Client: What stands out at this site on the target, a YhcH/YjgK/YiaL family protein from Bacteroidales?

Consultant: A loop phenylalanine, contacted by three binder side chains and flanked by charged residues. The structures and binding verdicts here are all computed, not measured.

Client: The target sequence is MILDSLKNAEAYYKLHPLFKKAFEYLKSVDFANAETGKTEIEGKELFLMVSDSDMKTEENAKMEVHNKYIDIQLPISKPETYGWKTRAELKEERDAFNEEKDIQFFFDKGTTLVTAVPGDFTVFFPEDGHAPCIGEGKIRKVVVKIKL

The starting 74-residue minibinder is GAAGAAGDTAYERAKRKRQRQRYKQRKAEVARRHGLSPDDPFFKAVVLEKLQQSPPNDDAVFAAVDAKLRRLQQ

Co-folded model of the target and the binder:
């Protein structure tokens, strides 16, 4: 997984052909004042969701993984905490992997908690188990999906 | 910061076991209420839909599942 400032995003551009386009778009938009919803930047290859979400306690946050997409996540209105655990060590499935939705949830808790503040981003690859949206109240956040 | 994830205590393991047991119990209860198996593909798809809508806890997930199934049976 990656946690860094958007100011350092160029260090990661070579990890995927669409990273530069994704990060340039993310720097160009005032998400605090944007409408919620889905935006396709490059069809199903690169899209994002702006959402206003209810945050969860660490106990209630759900560990998840993806197979076909990389996640880039940005807290916009306030800090967001994530539980992290390497996928190879996830043991307690909630349900089977769903191919259509590209997701599986787990009961496992993170071995590590990380907190991103507005101006930071995280990157979660398919090997990264992540439990997002830990905190109190509501958060505006962005989730970018980049197809592998 | 990696606060709060340093170890897996007996208390934390017991708490996670209770959460898993509650989840399975609620899943079976809601499925049975609607004449479905917890393993029914349609039921599982509804559960996943509600998980992805990110309710605040697992009881809220199954309340939302129950509400949807009641609407579909009317």
């Amino acid at each position: 997984m990656i946690l860094d400032s958007l100011k350092n995003a160029e260090a990661y551009y070579k990890l995927h052909p669409l990273f530069k386009k994704a990060f340039e778009y993310l720097k160009s938009v005032d998400f605090a004042n944007a409408e919620t919803g889905k935006t396709e930047i490059e069809g199903k290859e690169l899209f994002l969701m702006v959402s206003d979400s209810d945050m969860k306690t660490e106990e209630n946050a759900k560990m998840e993984v993806h197979n076909k997409y990389i996640d880039i996540q940005l807290p916009i209105s306030k800090p967001e905490t994530y539980g992290w655990k390497t996928r190879a060590e996830l043991k307690e499935e909630r349900d089977a992997f769903n191919e259509e939705k590209d997701i599986q949830f787990f009961f496992d808790k993170g071995t590590t908690l990380v907190t991103a503040v507005p101006g930071d981003f995280t990157v979660f690859f398919p090997e990264d188990g992540h439990a997002p949206c830990i905190g109190e109240g509501k958060i505006r956040k962005v989730v970018v999906k980049i197809k592998l | 910061g990696a606060a709060g994830a340093a170890g897996d205590t007996a208390y934390e393991r017991a708490k996670r076991k209770r959460q898993r047991q509650r989840y399975k119990q609620r899943k079976a209860e809601v499925a049975r209420r609607h004449g479905l198996s917890p393993d029914d593909p349609f039921f599982k798809a509804v559960v996943l839909e509600k998980l992805q809508q990110s309710p605040p806890n697992d009881d809220a997930v199954f309340a939302a599942v129950d509400a949807k199934l009641r609407r579909l049976q009317q």

On the binder's first helix, Arg20 rests against target Phe107, while loop residue Asn57 meets target Asn60. Where does Arg20Met with Asn57Thr stand against the start?

Consultant: Ahead in predicted binding, so it becomes the running best. Met20 touches both Phe107 and target Glu92, Thr57 keeps Asn60, and binder Asp58 gains a salt bridge to target Lys62. Methionine plausibly suits the aromatic ring, but neither edit is isolated.

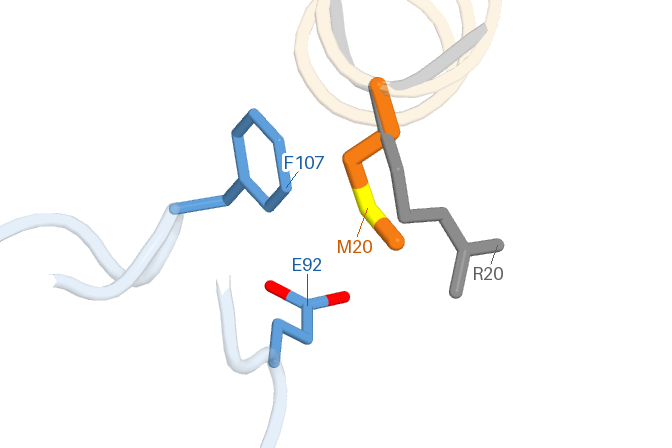
Arg20Met beside target Glu92 and Phe107, with the old side chain gray, the new one orange and target residues blue. These views use one predicted model apiece and draw its polar contacts as dashes; the text goes by what most predictions agree on, which may be fewer bonds.

Client: Gln52, on the second helix, contacts target Lys101, Ile103 and Phe105; loop residue Ser54 hydrogen-bonds to target Lys56. Tell me what Gln52Glu with Ser54Glu does to affinity.

Consultant: Lowers it, in the prediction. Both glutamates form salt bridges, but Glu52 loses Ile103, Glu54 approaches target Glu64, and binder Asp58 loses its bridge. Those costs may outweigh the new pairings.

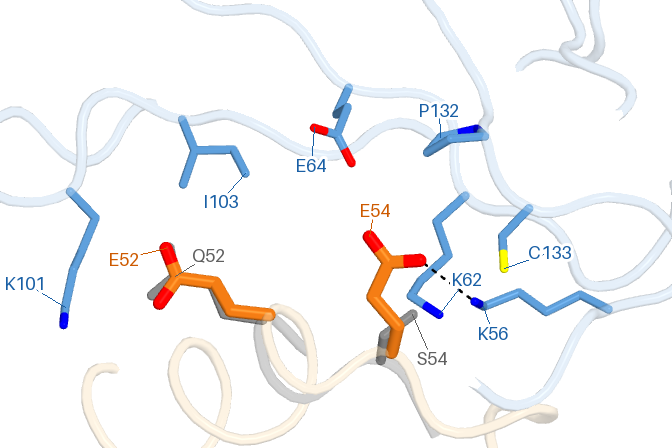
Gln52Glu and Ser54Glu near target Lys56, Glu64, Lys101 and Ile103.

Client: Should I prioritize Ala3Arg, Ala6Met, Arg16Glu and Gln52Lys together? Ala3 has no steady partner, Ala6 grazes the target, Arg16 pairs with target Glu92, and Gln52 contacts the Phe105 patch.

Consultant: No, predicted binding falls sharply, with no reliable pose. Glu16 could repel target Glu92, and Lys52 target Lys101, though the blame cannot be divided.

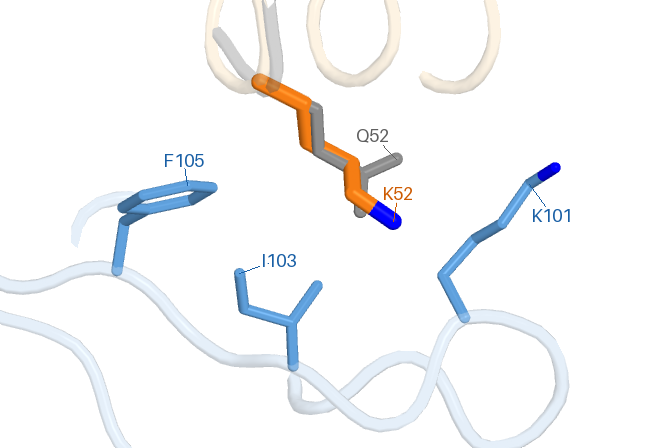
Gln52Lys laid onto the earlier pose, near target Lys101, Ile103 and Phe105.

Client: Met20 touches target Glu92 and Phe107; Val61, on the third helix, brushes target Lys62. Does Met20Trp with Val61Gln hold on more tightly?

Consultant: Seemingly not; its modelled grip loosens greatly, and its placement is uncertain. Tryptophan may be too bulky there, or Gln61 may be responsible.

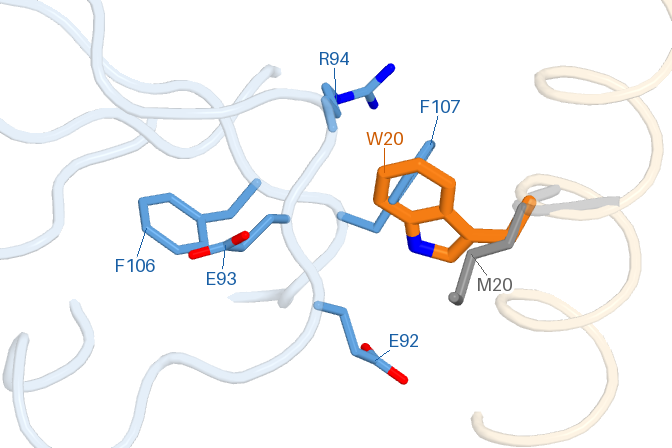
Met20Trp laid onto the earlier pose, near target Glu92, Arg94 and Phe107.

Client: Ala3, in the opening loop, has no lasting target contact. Where does Ala3Pro stand?

Consultant: Level with the running best in predicted binding, so it is not kept. Proline finds no steady partner either.

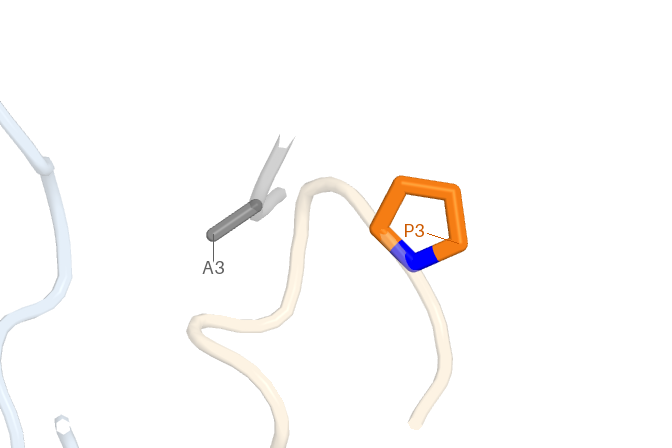
Ala3Pro, with the old binder laid onto the new pose.

Client: Leu48, on the second helix, lies against target Asn98, Lys101 and Phe105. What does Leu48Met do to affinity?

Consultant: Leaves it about unchanged, as computed, so leucine stays. Methionine keeps those partners and adds target Ile103; one nonpolar chain apparently substitutes for another.

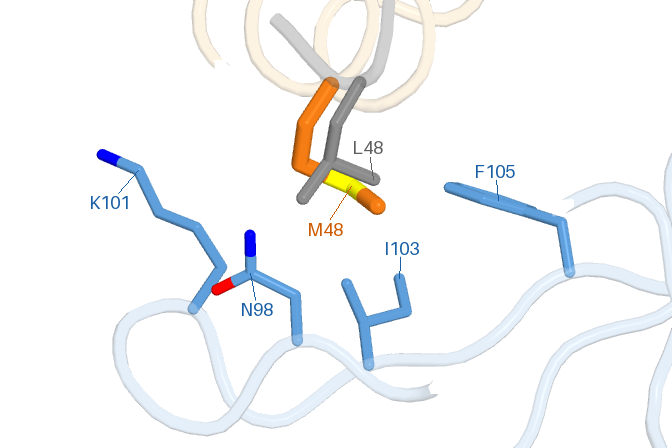
Leu48Met against target Asn98, Lys101, Ile103 and Phe105.

Client: Should I prioritize Leu48Asn, replacing that same leucine?

Consultant: No, expected binding drops steeply, and no convincing complex emerges. Since leucine and methionine both serve, a shorter, polar amide probably covers this greasy patch poorly.

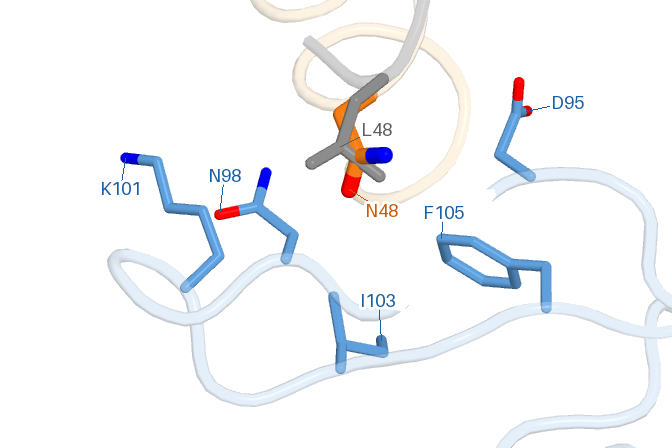
Leu48Asn near target Asn98, Lys101, Ile103 and Phe105.

Client: Gly4 has no steady partner, Leu51 contacts target Lys62 and Phe105, Gln52 shares Phe105, and Ser54 bonds to target Lys56. Does combining Gly4Trp, Leu51Ile, Gln52Tyr and Ser54Trp tighten the hold?

Consultant: Seemingly not; the predicted hold is far weaker, without a trustworthy pose. Large rings at 52 and 54 might crowd the interface, but four edits obscure the cause.

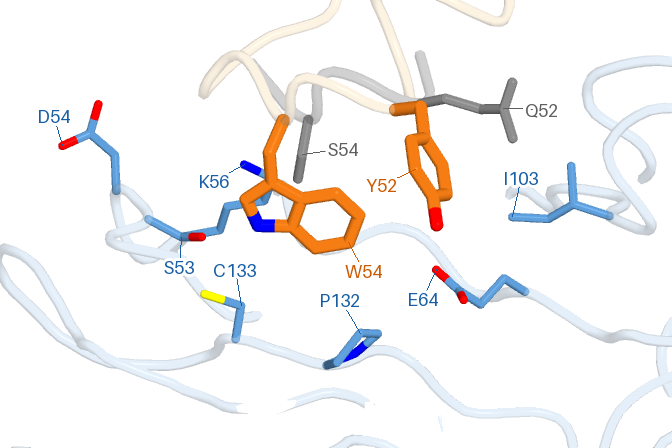
Ser54Trp and Gln52Tyr near target Lys56, Glu64 and Ile103.

Client: Where does the mutant with Ala6Asp, Tyr23Met, Lys44Glu and Ser54Tyr stand? Tyr23 leans on target Phe107, Lys44 skims target Asp95, Ala6 grazes the target, and Ser54 bonds to target Lys56.

Consultant: Far behind in predicted binding, with no dependable placement. Losing the ring at 23, putting an acid near Asp95 and enlarging 54 are all suspects.

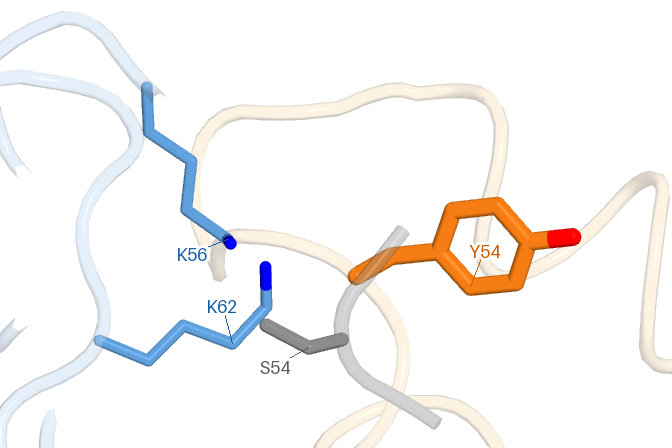
Ser54Tyr laid onto the earlier pose, near target Lys56 and Lys62.

Client: Tell me what Leu51Phe with Ser54Val does to affinity, given Leu51's contacts with target Lys62 and Phe105, and Ser54's bonds to target Lys56.

Consultant: Lowers it greatly in the model, leaving the pose unresolved. Phenylalanine may not fit leucine's space, or branched valine may strain the loop.

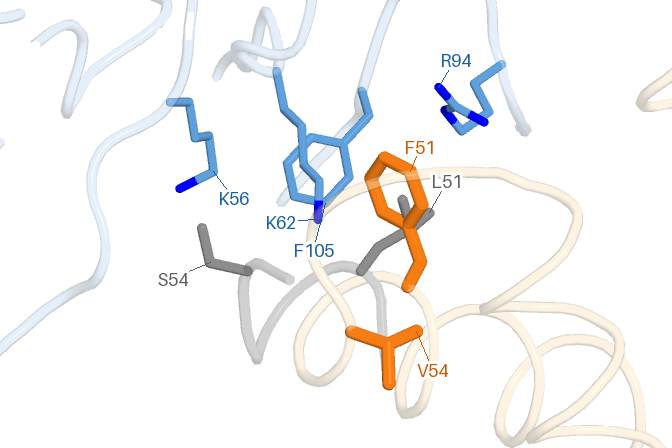
Leu51Phe and Ser54Val near target Lys56, Lys62 and Phe105.

Client: Should I prioritize Ala6Gln, Tyr23His, Lys44Ala and Pro56Asp together? Tyr23 rests on target Phe107; the other three touch the target only lightly.

Consultant: No, computed binding falls a long way, with no credible pose. Histidine may cover Phe107 less well, and losing proline may loosen the loop; neither is tested alone.

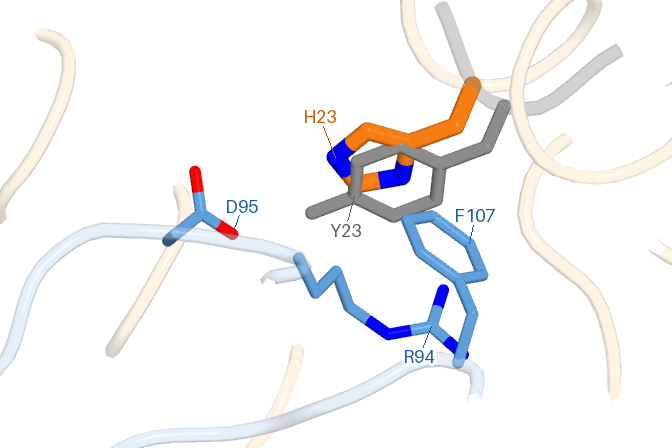
Tyr23His near target Arg94, Asp95 and Phe107.

Client: Arg16 and Met20 meet target Glu92, Leu51 meets target Phe105, and Pro55's backbone bonds to target Lys62. Does combining Arg16Ile, Met20Arg, Leu51Asn and Pro55Gln grip more tightly?

Consultant: Seemingly not; the predicted grip is much looser and the placement unclear. Removing a salt bridge and two nonpolar side chains at once could explain that.

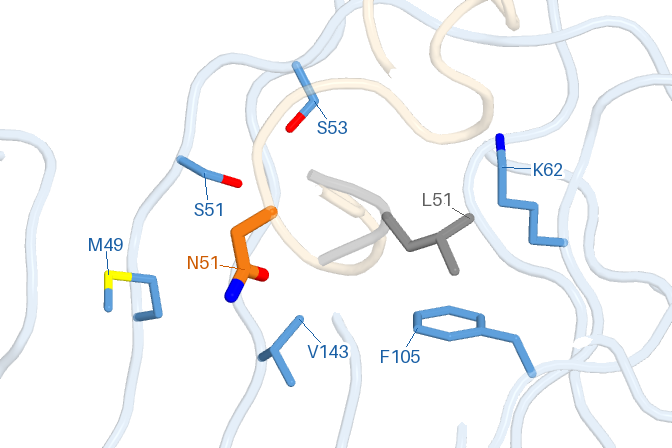
Leu51Asn laid onto the earlier pose, near target Lys62 and Phe105.

Client: Gln52 still lies against target Lys101, Ile103 and Phe105. Where does Gln52Ile stand?

Consultant: Ahead in predicted binding, and it becomes the running best. The partners are unchanged, so the likely gain is chemical: a compact hydrocarbon suits Ile103, Phe105 and the stem of Lys101 better than an amide.

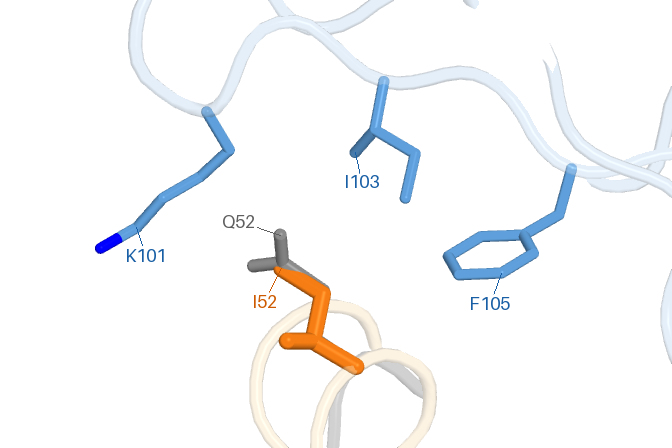
Gln52Ile against target Lys101, Ile103 and Phe105.

Client: Lys15 now just brushes target Glu59, and Pro56 sits against target Asp54. What does Lys15Glu with Pro56Asn do to affinity?

Consultant: Lowers it, by prediction. Glu15 puts a like charge beside Glu59, Asn56 shifts to target Lys56, and binder Thr57 loses target Asn60. Repulsion and a looser loop could both contribute.

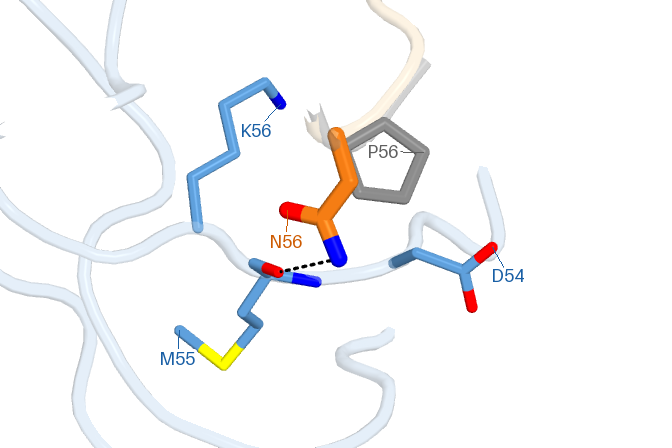
Pro56Asn near target Asp54, Met55 and Lys56.

Client: Gln19 hydrogen-bonds to target Glu59 and Lys109 and touches Phe107; Leu51 contacts target Lys62 and Phe105. Should I prioritize Gln19Arg with Leu51Gln?

Consultant: No, predicted binding falls. Arg19 keeps Glu59 but loses its other partners and nears positively charged target Arg94, while binder Ile52 loses target Ile103. Gln51 gains hydrogen bonds to Lys62, and binder Glu12 pairs with Lys109, apparently without compensating.

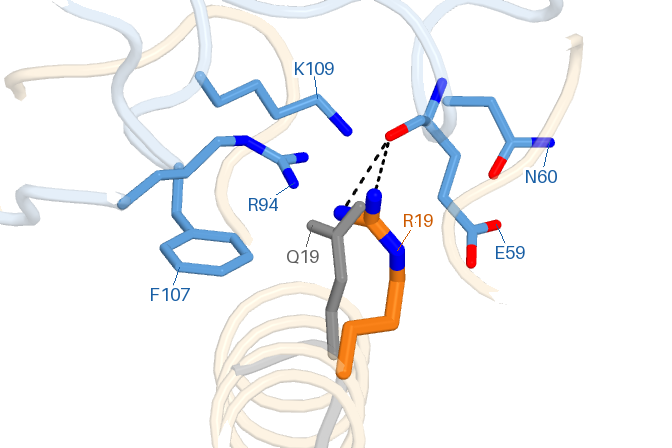
Gln19Arg near target Glu59, Arg94, Phe107 and Lys109.

Client: Tyr23 now bonds to target Asp95 and touches Phe107, Ser54 bonds to target Lys56, and Ala6 and Phe42 lack steady partners. Does combining Ala6Gly, Tyr23Trp, Phe42Leu and Ser54Gly tighten the hold?

Consultant: Seemingly yes, as modelled, making this the running best. Trp23 spans target Arg94 and Phe107, Gly54 keeps the backbone bond to Lys56, and binder Lys44 replaces Lys27 as Asp95's salt-bridge partner. Gly6 grazes the target; Leu42 stays clear. The broader ring and a more pliable loop may help, but no edit earns sole credit.

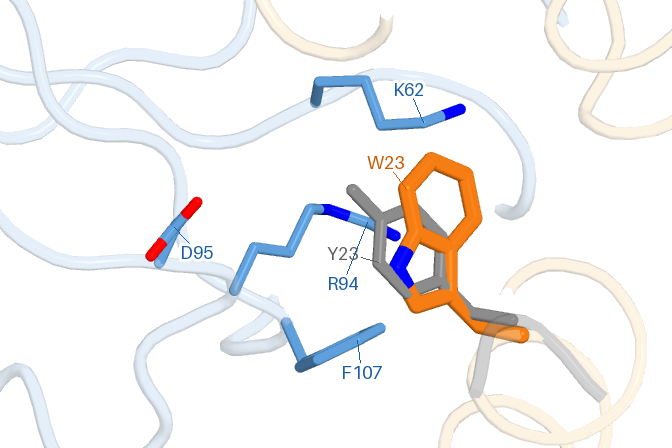
Tyr23Trp near target Arg94, Asp95 and Phe107.

Client: Thr57 lightly touches target Asn60, and Asp58, on the third helix, pairs with target Lys62. Where does Thr57Ser with Asp58Trp stand?

Consultant: Far behind in predicted binding, with no secure pose. Trading a salt bridge for a bulky ring is the likelier cause, though Ser57 is not excluded.

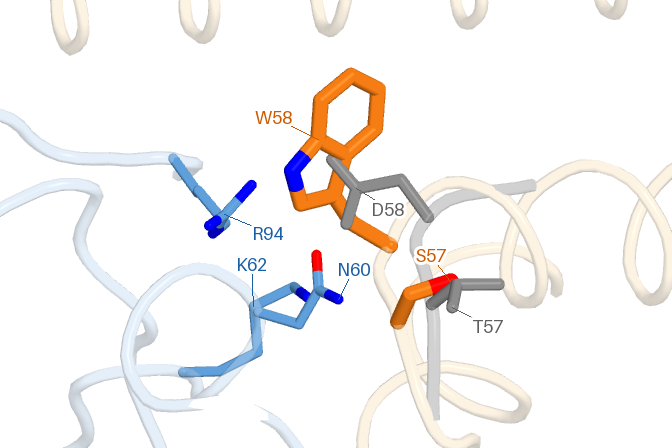
Asp58Trp and Thr57Ser laid onto the earlier pose, near target Asn60, Lys62 and Arg94.

Client: Which design is best overall?

Consultant: The one carrying Ala6Gly, Arg20Met, Tyr23Trp, Phe42Leu, Gln52Ile, Ser54Gly and Asn57Thr. Its predicted binding far exceeds the start's, with a confidently modelled interface. Its sequence is GAAGAGGDTAYERAKRKRQMQRWKQRKAEVARRHGLSPDDPLFKAVVLEKLIQGPPTDDAVFAAVDAKLRRLQQ

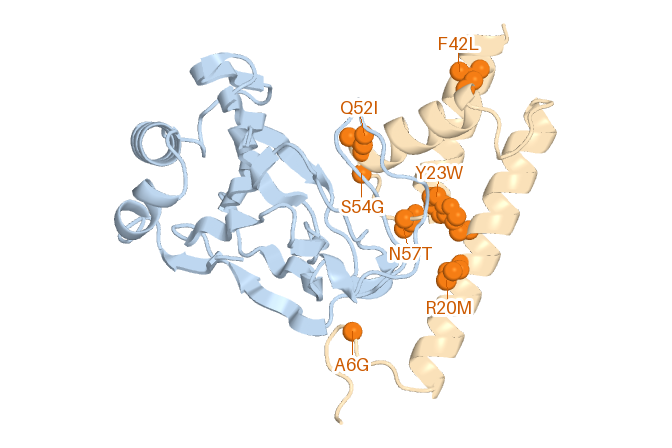
The final complex, with the target pale blue, the binder pale orange and changed side chains as orange spheres.

Client: What does this target want from a binder?

Consultant: The predictions favor nonpolar cover for its two phenylalanines. Binder Leu48, Leu51 and Ile52 gather on target Phe105, with methionine acceptable at 48, while Met20 and Trp23 cover target Phe107. Around them, the models favor complementary partners: binder Lys15 and Gln19 for target Glu59, Arg16 for Glu92, Lys44 for Asp95, and Asp58 for Lys62. They disfavor asparagine at 48 and, less certainly because those edits come in groups, like charges facing each other, polar replacements at 51, and anything larger than serine at 54.